The target was the transcription factor Pcc1 from unclassified Candidatus Heimdallarchaeota.

Target sequence: MISHESSFKMVIECKNSEIAQIISKSLEPENKQVDKNTTISMQVEDHKLIVQLESSSSVSTIRNTIDDIISTISTVESVYKSVKS

Starting nanobody, numbered sequentially along the chain: QVQLQESGGGLVQAGGSLRLSCAASEHINSLYTLGWFRQAPGKEREFVAAILTVFGSTYYADSVKGRFTISRDNAKRTQYLQMSSLKPEDTAVYYCAAEEVISLDPERPDYAYWGQGTQVTVSS

Here is the predicted structure of the unmutated complex.
């Protein structure tokens, strides 16, 4: 497979680089089921996590992958919100 | 480029209510963090409220919690700030803001897009 049909980019702004690394680790592909037609890349730049997804998979497969990513981010966001003074 | 325009400001008596609106010039599917800030004369711009569009999570400054509500119209390019139980201390220019990132620290004032501001004056 040489070409990608869909590209999706998320930038997550965190309080600091340590939290960005924690989210990045939580999103690592080996901890999630990722289909063979999907490429996920992640970069931490200072306090930002950049997640890029490229896929030629079906809409439903891409949606499931994005939902898993969003669920992980939502879990971390909930912890942030609950401990914020 | 996204352009933001506030409306709904004005003069209101203490204890009153106002709803501010912020319209975006373009479709906002890529605008994941929407916020409101305010600036009183001689003070620095301060955070008021934010909403994460993907999660619907809301954040409020302590000084407005319980009195202000941020919301978004999913069908329109518009966000709202409903202000109730207004106090003279709420007098300020209110700015809407938007960012293309999911922010886990939406109180930071480094949003990419800003409106021109709308004056809210609360008299006693």
């Amino acid at each position: 497979m040489i070409s990608h049909e869909s590209s999706f980019k998320m930038v997550i702004e965190c309080k600091n680089s340590e939290i960005a690394q924690i989210i990045s680790k939580s999103l690592e592909p080996e901890n999630k089921q990722v289909d063979k037609n999907t490429t996920i890349s992640m970069q931490v730049e200072d306090h930002k996590l950049i997640v890029q997804l490229e896929s030629s998979s079906s809409v439903s497969t891409i949606r499931n992958t994005i939902d898993d990513i969003i669920s992980t981010i939502s879990t971390v966001e909930s912890v942030y919100k609950s401990v914020k003074s | 480029q996204v352009q933001l325009q506030e409306s709904g400001g004005g003069l209101v008596q203490a204890g009153g209510s106002l709803r501010l609106s912020c319209a975006a010039s373009e479709h906002i599917n890529s605008l994941y963090t929407l916020g409101w800030f305010r600036q009183a004369p001689g003070k620095e711009r301060e955070f008021v409220a934010a909403i994460l569009t993907v999660f619907g999570s809301t954040y409020y400054a302590d000084s407005v919690k319980g009195r202000f509500t941020i919301s978004r119209d999913n069908a329109k390019r518009t966000q709202y700030l409903q202000m109730s139980s207004l106090k003279p201390e709420d007098t300020a220019v209110y700015y809407c803001a938007a960012e293309e990132v999911i922010s886990l620290d939406p109180e930071r004032p480094d949003y990419a897009y800003w409106g021109q501001g709308t004056q809210v004056t609360v008299s006693s």

All structures and effects described here came from computational predictions, not from measurements.

## Round 1: S57I

Binder Ser57, in CDR2, formed a hydrogen bond with Glu77 on a target helix. The S57I variant was predicted to bind far worse than the starting design, which remained the reference (the best design so far). It yielded no reliable binding pose. Isoleucine lacks a hydroxyl and probably placed unwelcome nonpolar bulk beside the carboxylate.

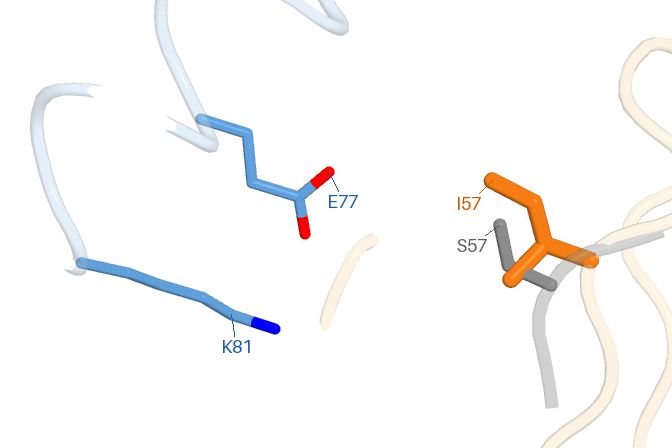
S57I near Glu77 and Lys81, with the old side chain in gray, the new one in orange and target residues in blue. In every panel, a dashed line is a polar contact in that particular model; only those that persist from model to model count as bonds in the text.

## Round 2: E107N

Binder Glu107, in CDR3, made a salt bridge with target Lys84. The E107N mutant was expected to bind much less tightly than the reference and was discarded. It could not be placed on the target with confidence. Asparagine is both neutral and shorter, so the loss could not be assigned to charge alone.

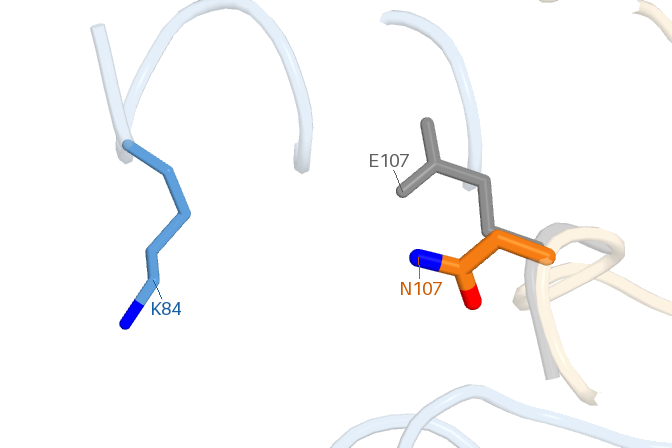
E107N with target Lys84.

## Round 3: Y59L

Binder Tyr59, in CDR2, hydrogen-bonded to target Glu77 and rested against target Lys81. Introducing Y59L greatly loosened the predicted grip, and tyrosine was kept. No dependable pose emerged. Leucine offers neither the hydroxyl nor the flat ring, which probably served these two helix residues together.

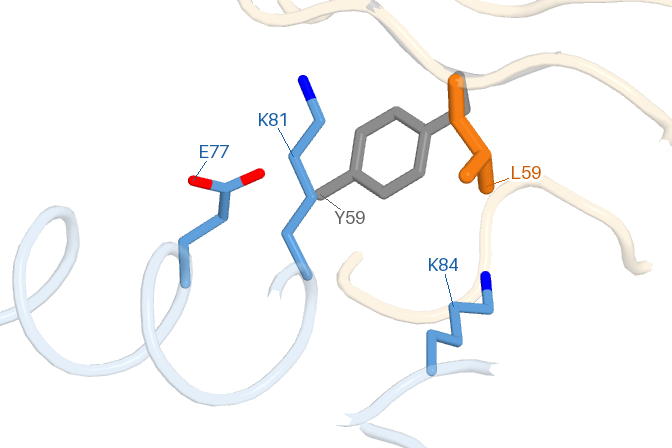
Y59L, overlaid on the earlier pose, with target Glu77, Lys81 and Lys84.

## Round 4: D105E

Binder Asp105, in CDR3, lay against target Lys15 and formed a salt bridge with target Lys84. D105E improved predicted target engagement, and the variant became the reference. Glu105 kept both contacts and added a hydrogen bond to target Tyr80, while the backbone of binder Leu104 gained one to Lys84. The extra methylene probably let the carboxylate reach Tyr80 without giving up its charged partner.

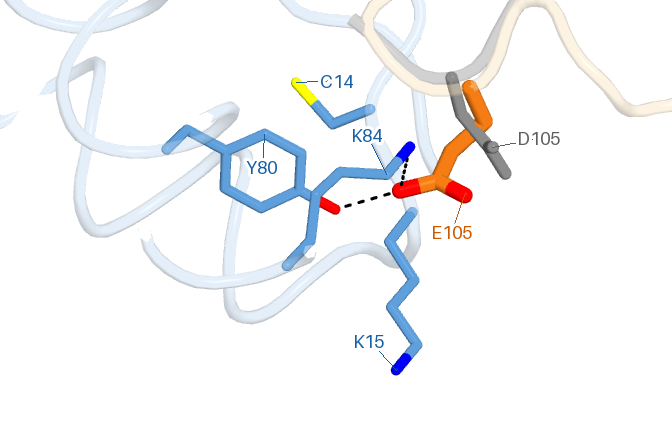
D105E with target Cys14, Lys15, Tyr80 and Lys84.

## Round 5: V101L

Binder Val101, in CDR3, sat against Val11 on a target strand. The V101L variant was predicted to bind far worse and was dropped. Its position on the target was uncertain, and the contacts did not explain why so modest a replacement was this costly in this reference.

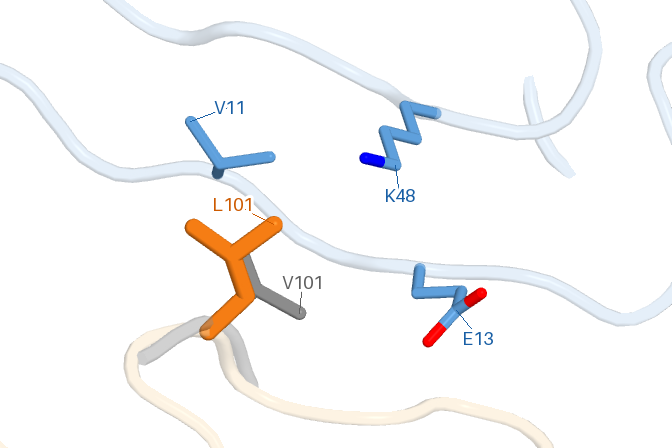
V101L, overlaid on the earlier pose, with target Val11, Glu13 and Lys48.

## Round 6: Y59R

Binder Tyr59 still linked target Glu77 and Lys81. The Y59R mutant was expected to bind much more weakly than the reference and was rejected. No credible pose was obtained. Arginine could in principle pair with Glu77, but its flexible, positive side chain was probably a poor substitute for a ring lying against a lysine.

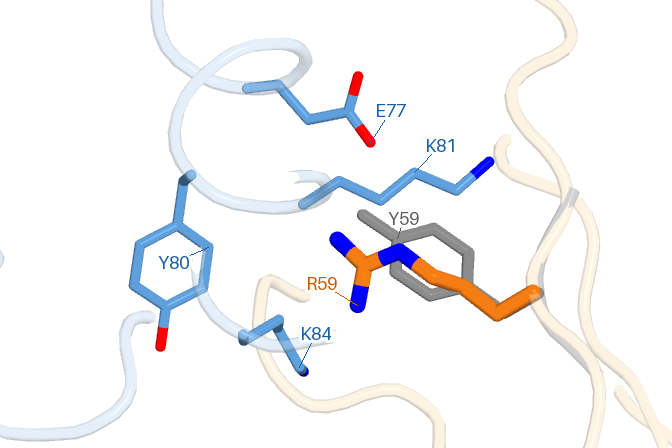
Y59R, overlaid on the earlier pose, with target Glu77, Tyr80, Lys81 and Lys84.

## Round 7: S57N

In the current reference, binder Ser57 hydrogen-bonded to both Glu77 and Lys81 of the target. Introducing S57N sharply weakened the predicted hold, so serine stayed. The modelled complex was unreliable. Since a polar amide had failed along with isoleucine, the site appeared to need the small size and hydroxyl geometry of serine.

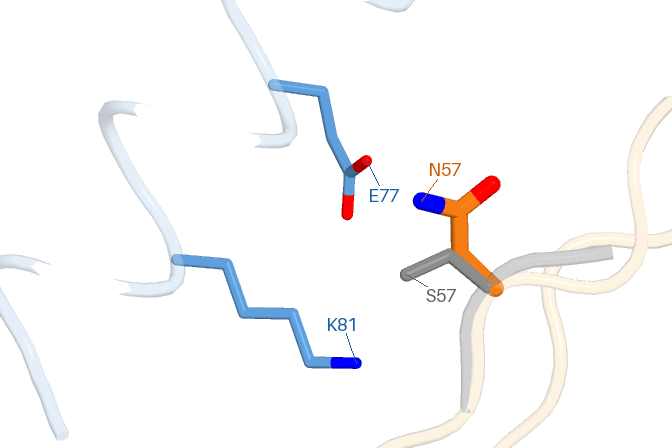
S57N, overlaid on the earlier pose, with target Glu77 and Lys81.

## Round 8: F55L

Binder Phe55, in CDR2, lay across the target helix at Ile70, Ile73, Ser74 and Glu77. With F55L, predicted engagement improved, and the replacement joined D105E in the reference. Leu55 lost the contact with Ile70 but retained the others. The contacts alone did not explain the gain, although a smaller aliphatic group may have fitted the helix surface more comfortably than the ring.

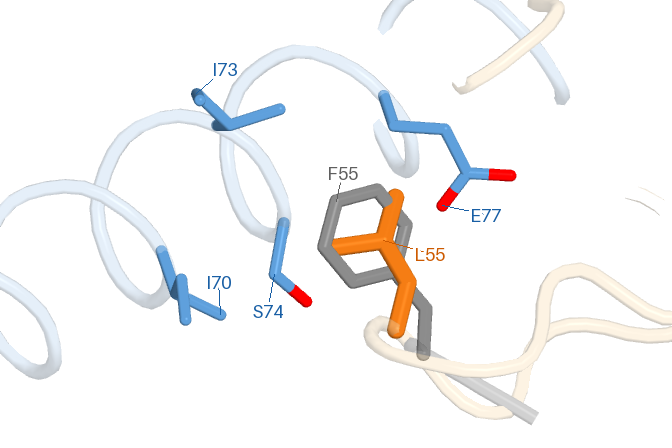
F55L with target Ile70, Ile73, Ser74 and Glu77.

## Round 9: V101L

V101L was applied to the updated reference, in which binder Val101 touched target Val11 and Glu13. The variant was again predicted to bind far worse and was set aside. Once more it lacked a trustworthy pose, suggesting that the change in CDR2 had not made this CDR3 position more tolerant.

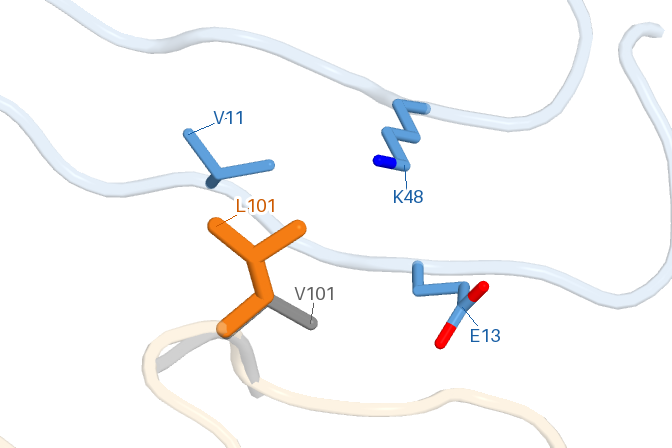
V101L, overlaid on the earlier pose, beside target Val11, Glu13 and Lys48.

## Round 10: E107Q

Binder Glu107 had retained its salt bridge with target Lys84. The E107Q mutant was expected to bind about as well as the reference and was not adopted. Gln107 made no persistent target contact. Binder Arg108 gained a salt bridge with target Glu13, whereas binder Leu55 and Val101 lost their contacts with Glu77 and Glu13, respectively.

The bridge from position 107 thus appeared dispensable here, perhaps offset by the new one. Glutamine may have fared better than asparagine because it preserved the side-chain length, although the two were tested in different references.

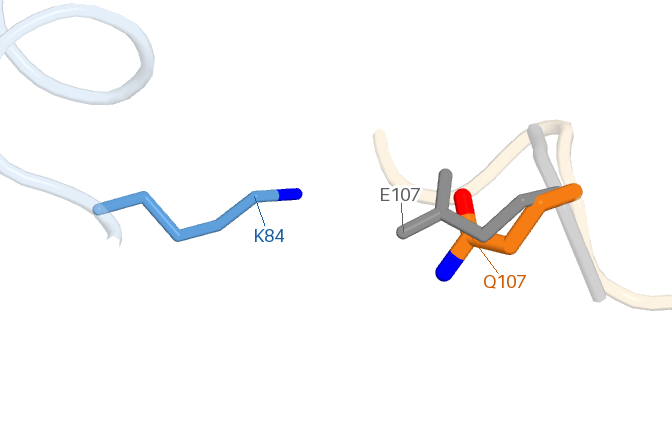
E107Q with target Lys84.

## Round 11: Y59W

Binder Tyr59 bonded to target Glu77, with its ring against target Lys81. Introducing Y59W severely loosened the predicted grip, and the reference stood. No convincing pose was found. Tryptophan is aromatic and can donate a hydrogen bond, but its larger ring probably could not put that donor where the tyrosine hydroxyl had been.

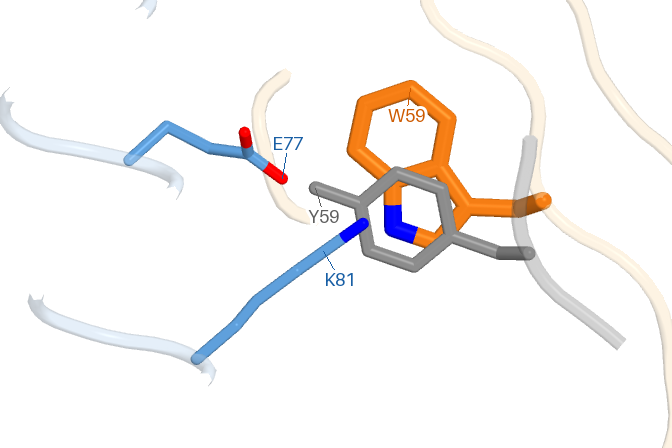
Y59W with target Glu77 and Lys81.

## Round 12: V54L

Binder Val54, in CDR2, made a nonpolar contact with target Ile70. Predicted engagement with V54L was comparable to that of the reference, and valine was retained. Leu54 touched the same residue and gained no other partner, suggesting that this site accepted extra bulk without rewarding it.

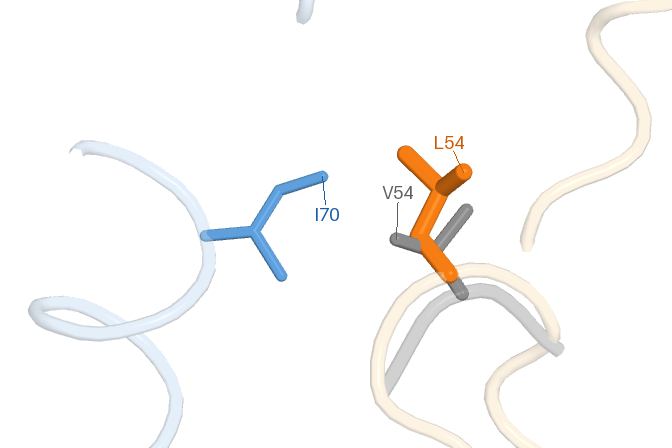
V54L with target Ile70.

## Round 13: V101T

Binder Val101 rested on target Val11 and Glu13. The V101T variant was predicted to bind far worse and was dropped. It gave no well-defined pose. Threonine closely matches valine in shape but exchanges a methyl for a hydroxyl, so the contact with Val11 probably depended on a nonpolar surface.

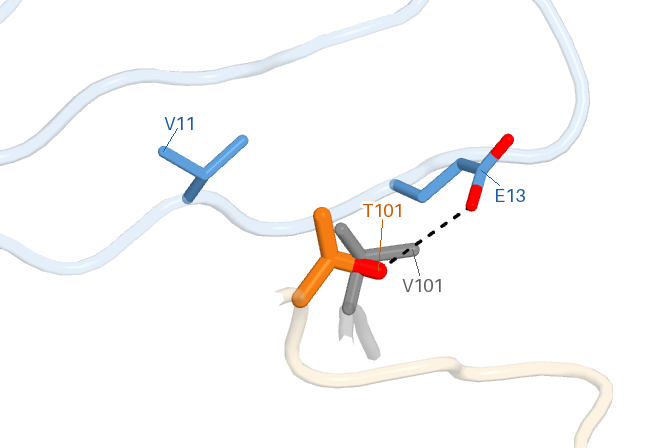
V101T with target Val11 and Glu13.

## Round 14: I102R

Binder Ile102, in CDR3, lay against target Met10 and Ile12, and its backbone hydrogen-bonded to the backbones of target Val11 and Glu13. The I102R mutant was expected to bind much less tightly and was discarded. No reliable complex was predicted. A long, charged side chain probably suited this hydrophobic patch poorly and may have disturbed the backbone pairing as well.

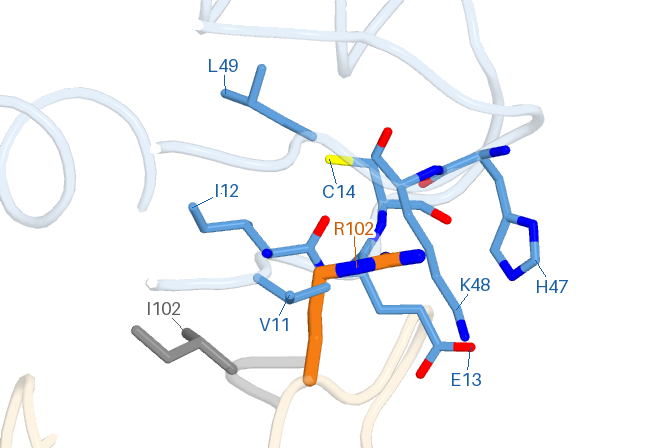
I102R, overlaid on the earlier pose, with target Val11 through Cys14 and His47 through Leu49.

## Round 15: Y59F

Binder Tyr59 contacted target Lys81 and hydrogen-bonded to target Glu77. Introducing Y59F greatly weakened the predicted hold, and tyrosine was again kept. The variant could not be positioned confidently. Because phenylalanine lacks only the hydroxyl, this was the clearest indication that the bond to Glu77 mattered. Loss of that precisely placed donor could account for all four results at this position.

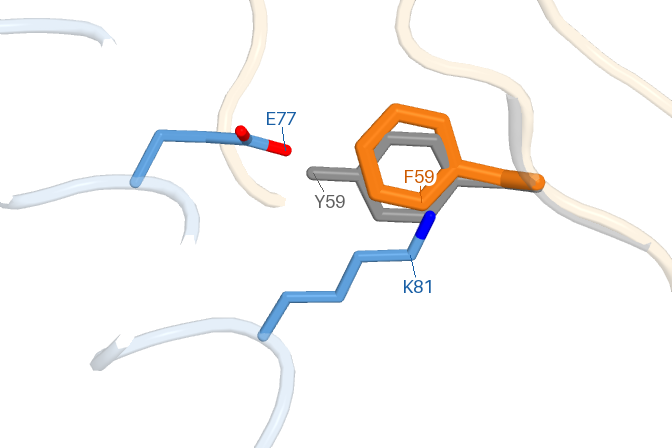
Y59F, overlaid on the earlier pose, with target Glu77 and Lys81.

## Round 16: E99K

Binder Glu99, in CDR3, had no lasting contact with the target. E99K improved predicted engagement and was carried into the reference alongside D105E and F55L. Lys99 formed a salt bridge with target Glu13, and binder Ser103 gained a packing contact with the same residue. The charge reversal probably helped by giving Glu13 a positive partner in an acidic loop, where binder Asp110 also lay close to it.

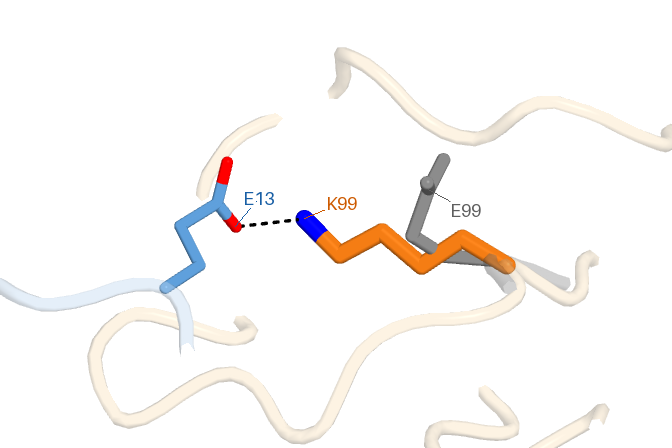
E99K with target Glu13.

## Round 17: V101L

V101L was applied to the reference containing Lys99, where binder Val101 still touched target Val11 and Glu13. The variant was predicted to bind about as well as the reference and was not adopted. Leu101 kept both contacts and also reached target Lys48. Only E99K separated this background from that of round 9, so the new salt bridge may have steadied the loop enough to accommodate leucine.

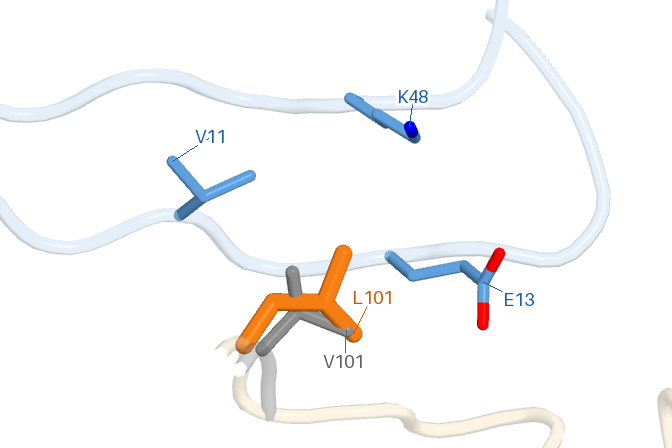
V101L with target Val11, Glu13 and Lys48.

## Final design and target preferences

The best design combined F55L, E99K and D105E. It had a confidently modelled interface and was predicted to bind far better than the starting nanobody.

Final sequence: QVQLQESGGGLVQAGGSLRLSCAASEHINSLYTLGWFRQAPGKEREFVAAILTVLGSTYYADSVKGRFTISRDNAKRTQYLQMSSLKPEDTAVYYCAAKEVISLEPERPDYAYWGQGTQVTVSS

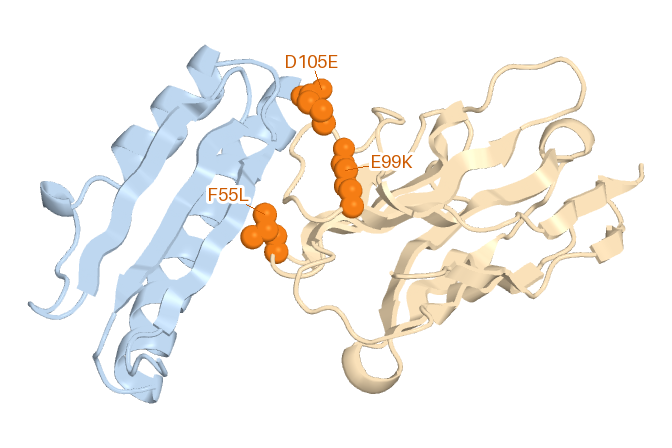
The final complex, with the target in pale blue, the binder in pale orange and the side chains that differ from the start as orange spheres.

Along the target helix, the predictions favored a small hydroxyl-bearing residue at binder position 57 and tyrosine at 59, both bonding to target Glu77, with the Thr58 backbone and Tyr59 ring engaging target Lys81. Aliphatic residues suited the adjoining surface: valine or leucine at binder position 54 against Ile70, and leucine over phenylalanine at 55 against Ile73 and Ser74.

Along the target strand, the favored designs kept the backbone pairing of binder Ile102 and Leu104 with target Val11 and Glu13. Both hydrophobic side chains lay against target Ile12, and Leu104 also spanned to the helix. Binder position 101 favored a nonpolar residue, with valine the safer choice. Among charged residues, the predictions preferred lysine at binder position 99 for target Glu13 and glutamate at 105 for target Tyr80 and Lys84, while 107 accepted glutamate or glutamine.

The predictions argued against larger side chains at binder position 57, any of the tested substitutes for Tyr59, threonine at 101, arginine at 102 and asparagine at 107. Leucine at 101 was tolerated only once Lys99 was present.